Designing a minibinder for a DUF357 protein

The target is a DUF357 domain-containing protein from Nanoarchaeota, and the sequence used here may be just one domain of it. Its binding site is largely helical, mixing aromatic, aliphatic and polar side chains, with loops from both ends of the chain alongside.

Target sequence: MDINIEELLYYLNREYDKLNKIFSDIRFFNRNIEDYVRSYYNDFLYFYDRKEYIKAFELENYIWGIIDILLNLKLIEVKEEYKKWFKLFI

The starting binder has 70 residues and four helices: MKDFKKYLEEAKEFAKEEAEKIKNDPEALKAFLEKILTDEYYSLLYAGLIAQYLMEYLNEEEREELARYI

Modelled complex:
Amino acid sequence: MDINIEELLYYLNREYDKLNKIFSDIRFFNRNIEDYVRSYYNDFLYFYDRKEYIKAFELENYIWGIIDILLNLKLIEVKEEYKKWFKLFI
Amino acid sequence: MKDFKKYLEEAKEFAKEEAEKIKNDPEALKAFLEKILTDEYYSLLYAGLIAQYLMEYLNEEEREELARYI
Repeated sequence: MDINIEELLYYLNREYDKLNKIFSDIRFFNRNIEDYVRSYYNDFLYFYDRKEYIKAFELENYIWGIIDILLNLKLIEVKEEYKKWFKLFI
Repeated sequence: MKDFKKYLEEAKEFAKEEAEKIKNDPEALKAFLEKILTDEYYSLLYAGLIAQYLMEYLNEEEREELARYI
């Protein structure tokens, strides 16, 4: 699959900043869920730092899906100001 | 060859359709939530998008019911 790297980086970097802020403050109520989600967040940072941007993009979308579920089911807490980011944008 | 924006929009359309099917099938909905929270899906992009659309489709009462089962 050939992908325009500039478009990919636009989307990737926008969400990278948001995820870093959320994960600096996020509170999980279940340790197994926390370990699961944080392992994906660490993988995301690893691939981003190594410039494996397609994999990083896939991981950030997966992470967003998971934390969206967790927030909507009241299984995590985040800063009130970050809740605005949990609307699906088309 | 597709540009990335078109690729992403097509993935979103697919995920929206799948989320509607899953939302309307209570067994599929519970299975999807259990799997994404405990095990890895084959396609990380599509599973992530499906999850986000699913959360848009649920009302507060439905979310409270699901939280009791999860």

Every structure and binding effect described here is a model's prediction, and none is an experimental finding. At each step, a script makes one or more replacements in the incumbent, the best binder so far.

Step 1: what do K12P in the first helix and A67F in the fourth do?

Result: predicted binding is far weaker, and the starting design stays. Binder Lys12 grazes the target's tail and Ala67 rests against target Leu73, but the variant cannot be placed reliably. Proline may disrupt the helix, or phenylalanine may be too bulky.

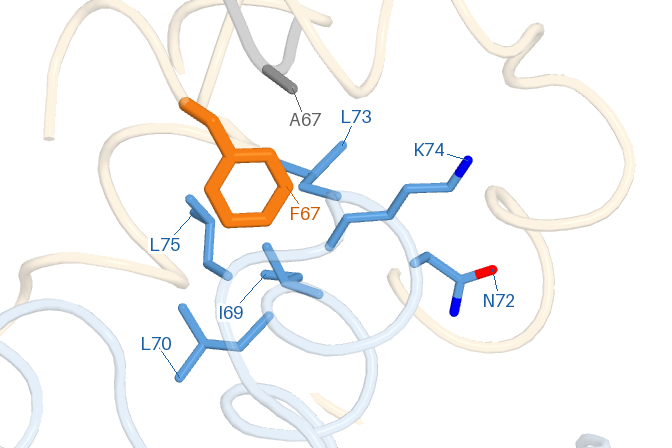
A67F laid onto the earlier pose near target Asn72 and Leu73, with the old side chain gray, the new one orange and target residues blue. Each close-up shows one of several predicted models, with close polar atoms joined by dashes; the text follows the consensus of the predictions, so the two can differ.

Step 2: how does Q52R in the third helix fare?

Result: the variant is a better predicted binder and becomes the incumbent. Like glutamine, arginine lies against target Trp64 and Asp68, but it adds a salt bridge to Asp68 and a hydrogen bond to the target's Trp85 backbone. Its reach and positive charge probably account for the gain.

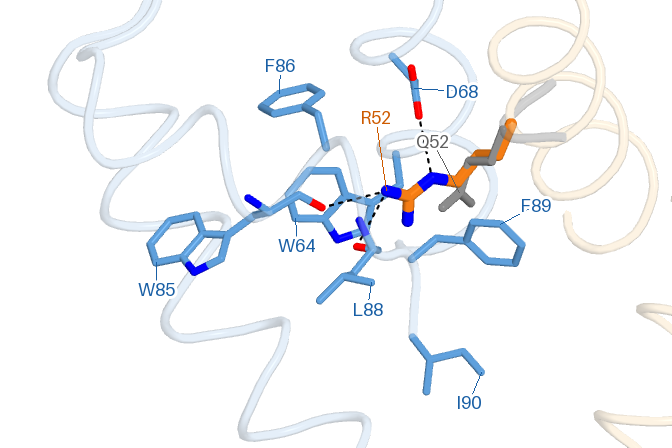
Q52R beside target Trp64, Asp68 and Trp85.

Step 3: what comes of K2R in the opening loop, T38G in the second helix and R52K?

Result: a large predicted loss, so all are dropped. No dependable pose emerges. Lysine keeps the charge at binder position 52 but may not span target Asp68 and Trp85 as arginine does. Glycine could also loosen the helix near target Tyr36, while the effect on binder position 2, backbone-bonded to target Asp2, is unclear.

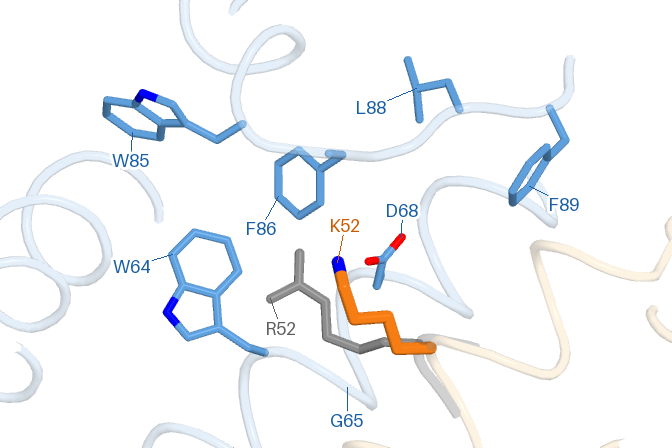
R52K near target Trp64, Asp68 and Trp85.

Step 4: what does A67L do?

Result: it is predicted to destabilize the complex, and alanine stays. Both side chains meet target Leu73. Among the shifts nearby, binder Leu66 picks up Leu73 while binder Arg63 loses it. The extra bulk may unsettle the fit, though the contacts give no clear cause.

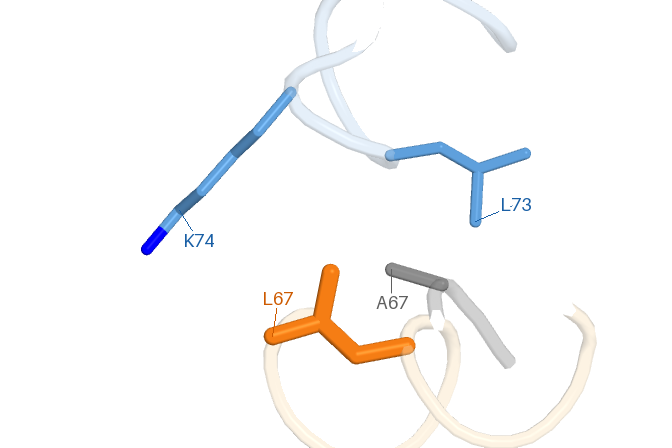
A67L next to target Leu73 and Lys74.

Step 5: what about F4Y and Y7F in the first helix, together with R52E?

Result: by the model, this variant is far less likely to bind, and it is set aside. Its placement is uncertain. Glutamate would put a negative charge beside target Asp68, where arginine makes a salt bridge. That is a plausible cause, but the aromatic replacements also alter binder residues that touch target Ile3 and its neighbors.

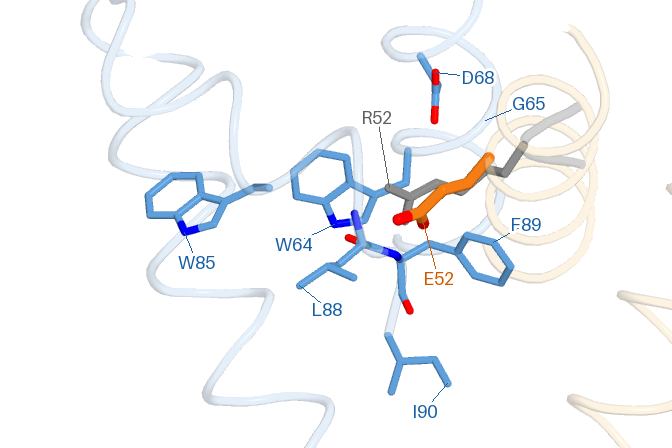
R52E laid onto the earlier pose near target Trp64, Asp68 and Trp85.

Step 6: what happens with M1S at the binder's tip, plus F4I and L8Y in the first helix?

Result: predicted binding is stronger, and all three carry forward. Where leucine only brushes target Phe57, binder Tyr8 lies against target Tyr11 and Phe57 and hydrogen bonds to Asn61. Binder Ile4 keeps most of phenylalanine's contacts, while Ser1 gives up backbone bonds to target Asp2 and Ile3. Tyrosine's ring and hydroxyl look helpful, but their effect is not isolated.

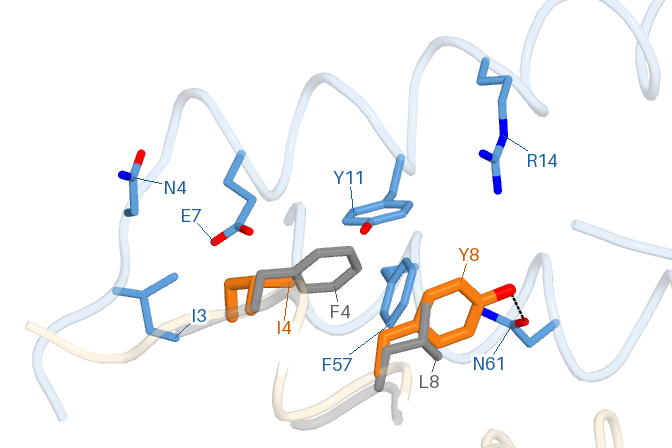
F4I and L8Y near target Ile3, Tyr11, Phe57 and Asn61.

Step 7: how does I36F in the second helix fare?

Result: it gives a much poorer predicted binder and is not kept. Binder Ile36 nestles among target Tyr62, Ile66 and Ile69, with a backbone hydrogen bond to target Tyr36. The model finds no convincing pose with phenylalanine, suggesting that the ring fits this hydrophobic patch badly.

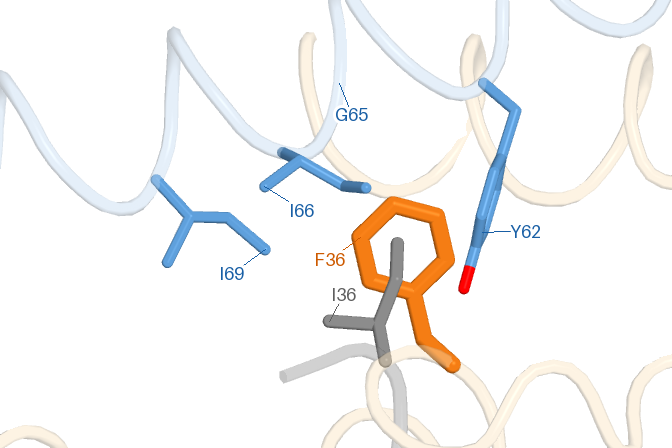
I36F among target Tyr62, Gly65, Ile66 and Ile69.

Step 8: what do G48L and L49Q in the third helix do?

Result: predicted binding is much weaker, and the incumbent stands. Binder Gly48 sits just off target Asn61, Tyr62 and Gly65, and binder Leu49 skims Asn61. The variant has no trustworthy pose. There may be no room for leucine where the helices approach, or glutamine may weaken the binder's own packing.

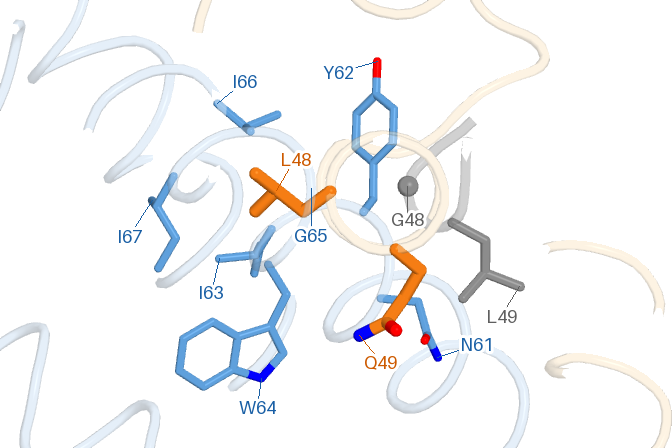
G48L and L49Q laid onto the earlier pose near target Asn61, Tyr62 and Gly65.

Step 9: what follows from K5L in the first helix and R63K in the fourth?

Result: the pair is predicted to stabilize the complex and joins the incumbent. Binder position 5 trades a backbone hydrogen bond to target Glu7 for packing against Glu7 and Tyr11. Binder Lys63 keeps arginine's contact with target Asn72 and adds a hydrogen bond to it. Elsewhere, binder Tyr7 bonds to target Glu58. Either replacement could be responsible.

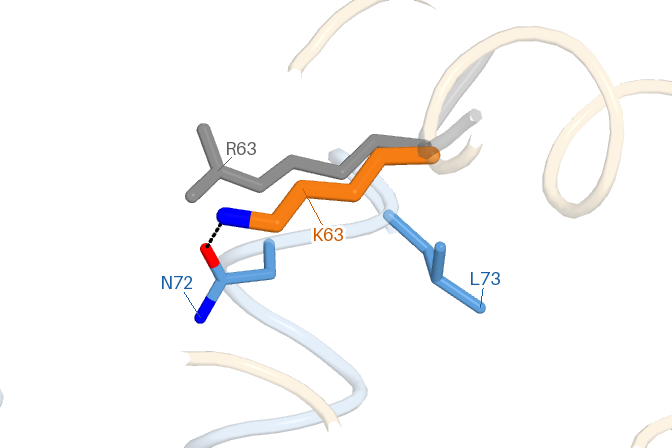
R63K beside target Asn72 and Leu73.

Step 10: what does E56I in the third helix do?

Result: predicted binding is about the same, so glutamate stays. The side chain's contact moves from target Leu88 to Phe89, and binder Tyr41 loses a backbone bond to target Tyr62. A more hydrophobic residue here seems to bring no net benefit.

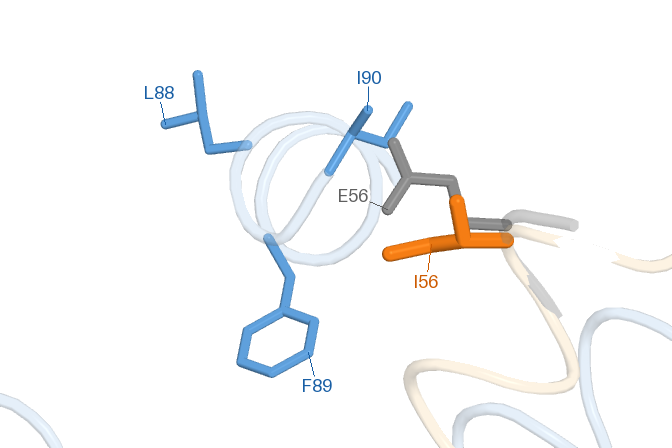
E56I near target Leu88, Phe89 and Ile90.

Step 11: how do K12L and I36F fare together?

Result: a large predicted loss, and neither is kept. Leucine loosens lysine's contact with target Phe89. Binder Phe36 reaches target Gly65, and its backbone bond moves from target Tyr36 to Tyr62. In the following loop, binder Glu40 and Tyr41 lose their hydrogen bonds to the target, perhaps displaced by the ring.

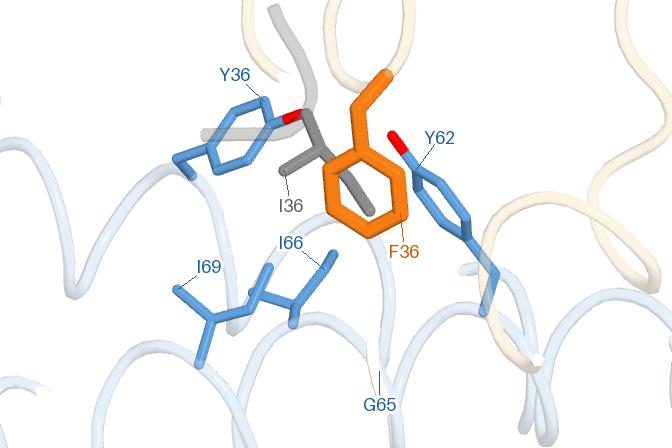
I36F with target Tyr36, Tyr62, Gly65 and Ile69.

Step 12: what does I36F alone do in the current incumbent?

Result: predicted binding is again far weaker, and isoleucine stays. The ring adds target Gly65 to its contacts, but binder Leu37 loses target Ile69 and Leu70, and binder Glu40 loses its hydrogen bond to target Tyr40. The larger residue appears to make room at its neighbors' expense.

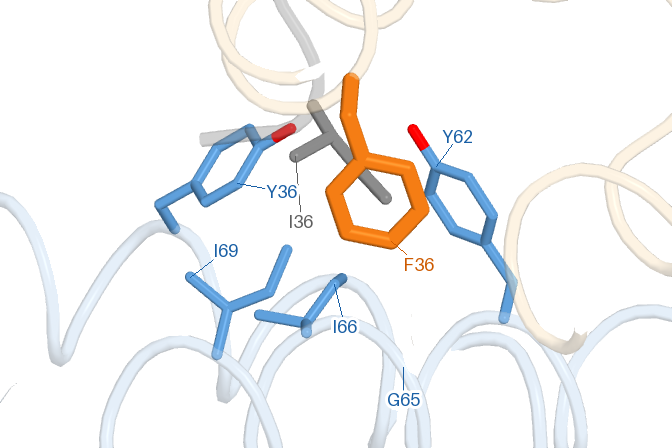
I36F beside target Tyr62, Gly65, Ile66 and Ile69.

Step 13: what about L37S in the second helix and L44Y in the third?

Result: the variant is a far poorer predicted binder and is discarded. Serine gives up leucine's hydrophobic contacts with target Ile69 and Leu70. Tyrosine keeps target Leu59 and Tyr62 and reaches Tyr40 and Glu58, but the binder shifts position, and its Ile36 loses target Tyr36 and Tyr62. Lost packing, added bulk or both could drive the move.

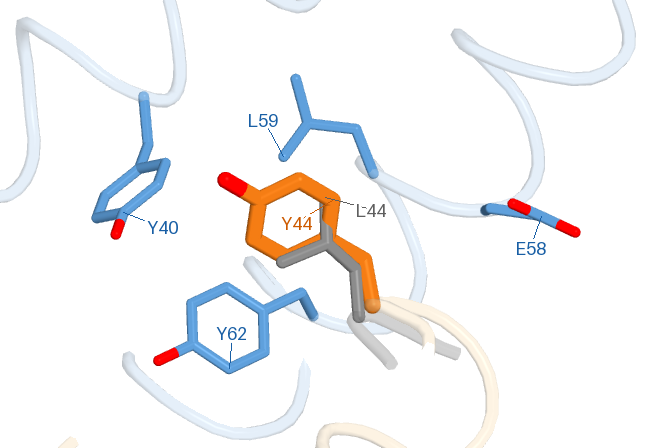
L44Y among target Tyr40, Glu58, Leu59 and Tyr62.

Step 14: what comes of E40K in the middle loop and I70S at the binder's end?

Result: they are predicted to destabilize the complex greatly, and both are dropped. Lysine still touches target Tyr40 but lacks glutamate's hydrogen bond, plausibly because it cannot accept one from the hydroxyl. Serine settles against target Leu75, which isoleucine only skims. The two effects cannot be separated.

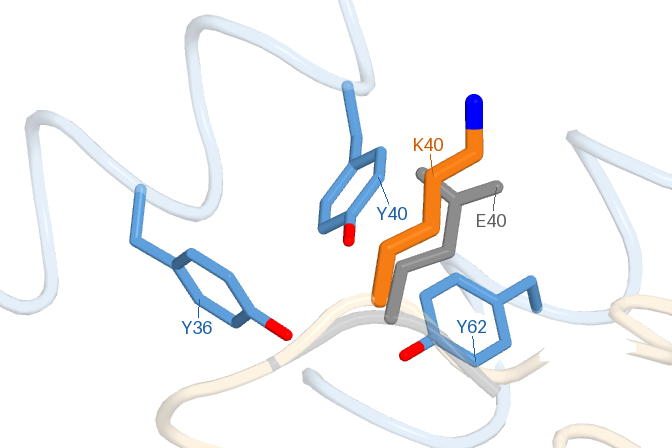
E40K near target Tyr36, Tyr40 and Tyr62.

Step 15: what happens with D3S in the opening loop, I36F and I70V?

Result: the model finds binding much less likely, and the incumbent holds. Binder Ser3, like the aspartate, makes only glancing contact, and Val70 meets target Leu75. Binder Leu37 again loses target Ile69 and Leu70, as with I36F alone, so the ring may be enough to explain the loss.

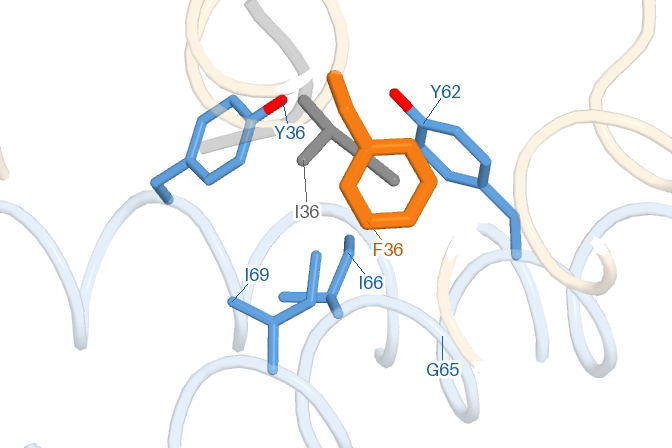
I36F near target Tyr36, Tyr62, Ile66 and Ile69.

Step 16: how do K2M and D3S in the opening loop fare?

Result: a predicted gain, and both enter the incumbent. Binder Lys2 has no lasting contact, whereas Met2 lies against target Ile3 and pairs its backbone with those of target Asp2 and Asn4. Binder Ser3 hydrogen bonds to target Glu7, which an aspartate would tend to repel. Together they seem to fasten the two chains' N-terminal segments side by side.

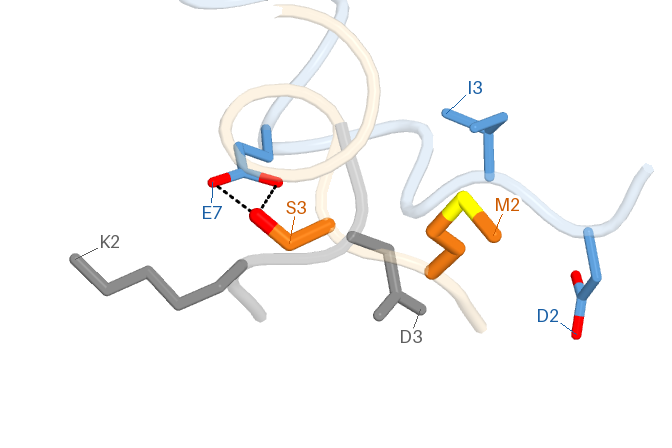
K2M and D3S near target Asp2, Ile3 and Glu7, with the old binder laid onto the new pose.

Step 17: what do L44I and I70V do?

Result: predicted binding is far weaker, so neither carries forward. Isoleucine touches target Glu58, Leu59 and Tyr62 just as leucine does, and valine meets target Leu75. Binder Leu45 trades target Phe57 for Glu58. These modest differences do not explain so large a loss.

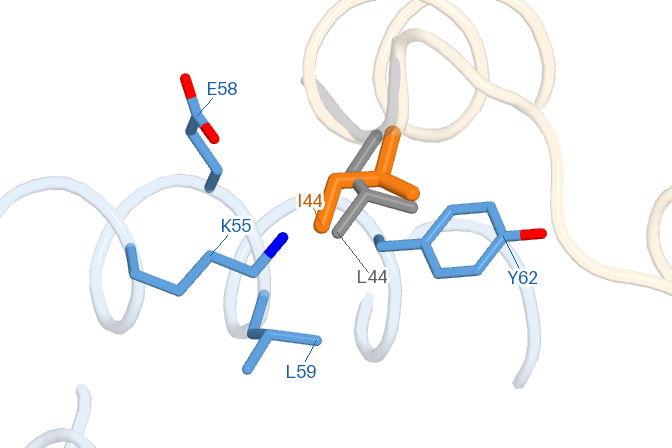
L44I beside target Glu58, Leu59 and Tyr62.

Step 18: what follows from I36F with D39G in the middle loop?

Result: this is a much poorer predicted binder, and it is set aside. Binder positions 36 and 39 both lose their backbone bonds to target Tyr36, although binder Leu37 gains one. Binder Leu33 and Leu37 come away from target Ile69. Any flexibility that glycine adds seems insufficient to accommodate the ring.

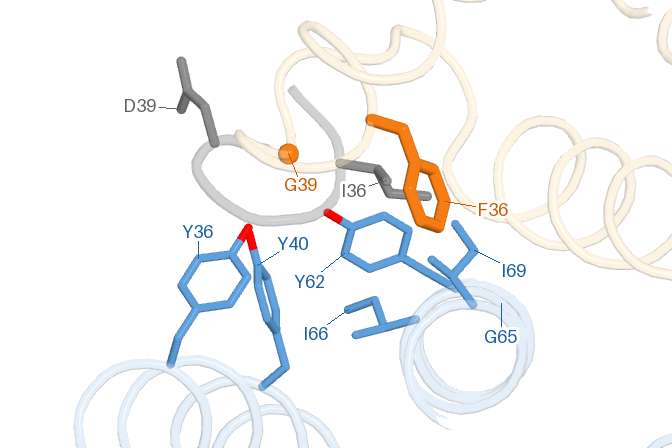
I36F and D39G near target Tyr36, Tyr40, Tyr62 and Ile69.

The overall best is the design from step 16, a far better predicted binder than the start, with a confidently modelled interface. It carries M1S, K2M, D3S, F4I, K5L, L8Y, Q52R and R63K.

Final sequence: SMSILKYYEEAKEFAKEEAEKIKNDPEALKAFLEKILTDEYYSLLYAGLIARYLMEYLNEEEKEELARYI

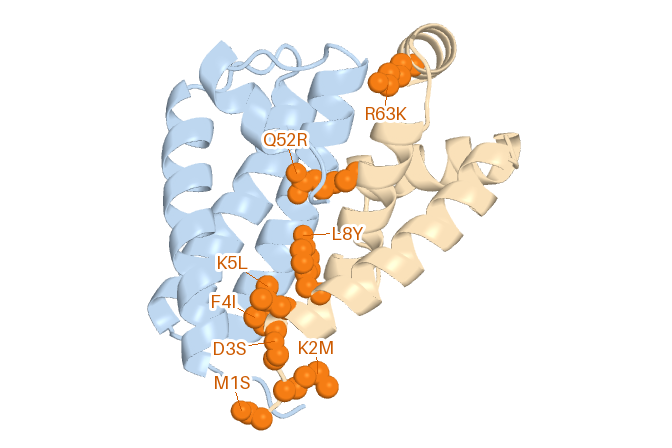
The final complex, with the target pale blue, the binder pale orange and side chains that differ from the start as orange spheres.

The predictions favor a closely fitted hydrophobic center. Binder Leu33, Ile36 and Leu37 cover the target's Tyr62, Ile66, Ile69 and Leu70 patch, while binder Leu44 and Leu45 cover the adjoining surface around target Phe57 and Leu59. Small binder residues, Ala47, Gly48 and Ala51, sit where the helices come close.

Around that center, they favor matched polar partners. The clearest case is arginine at binder position 52, facing target Asp68. Evidence from combined replacements also supports a hydrogen bond acceptor at binder position 40 for target Tyr40, lysine at 63 for target Asn72, and tyrosine at 8 for target Phe57 and Asn61. Near the binder's start, the preferred combination is hydrophobic side chains at 2, 4 and 5, with serine at 3 facing target Glu7.

The predictions argue most directly against extra bulk, as phenylalanine at binder position 36 or leucine at 67. Proline at 12, serine at 37, leucine at 48 and replacements of Glu40, Leu44, Arg52 or Ile70 in the binder also deserve caution, though each appears only alongside other changes. On this target, the model tends to prefer a side chain that preserves its neighbors' fit over one that simply touches more surface.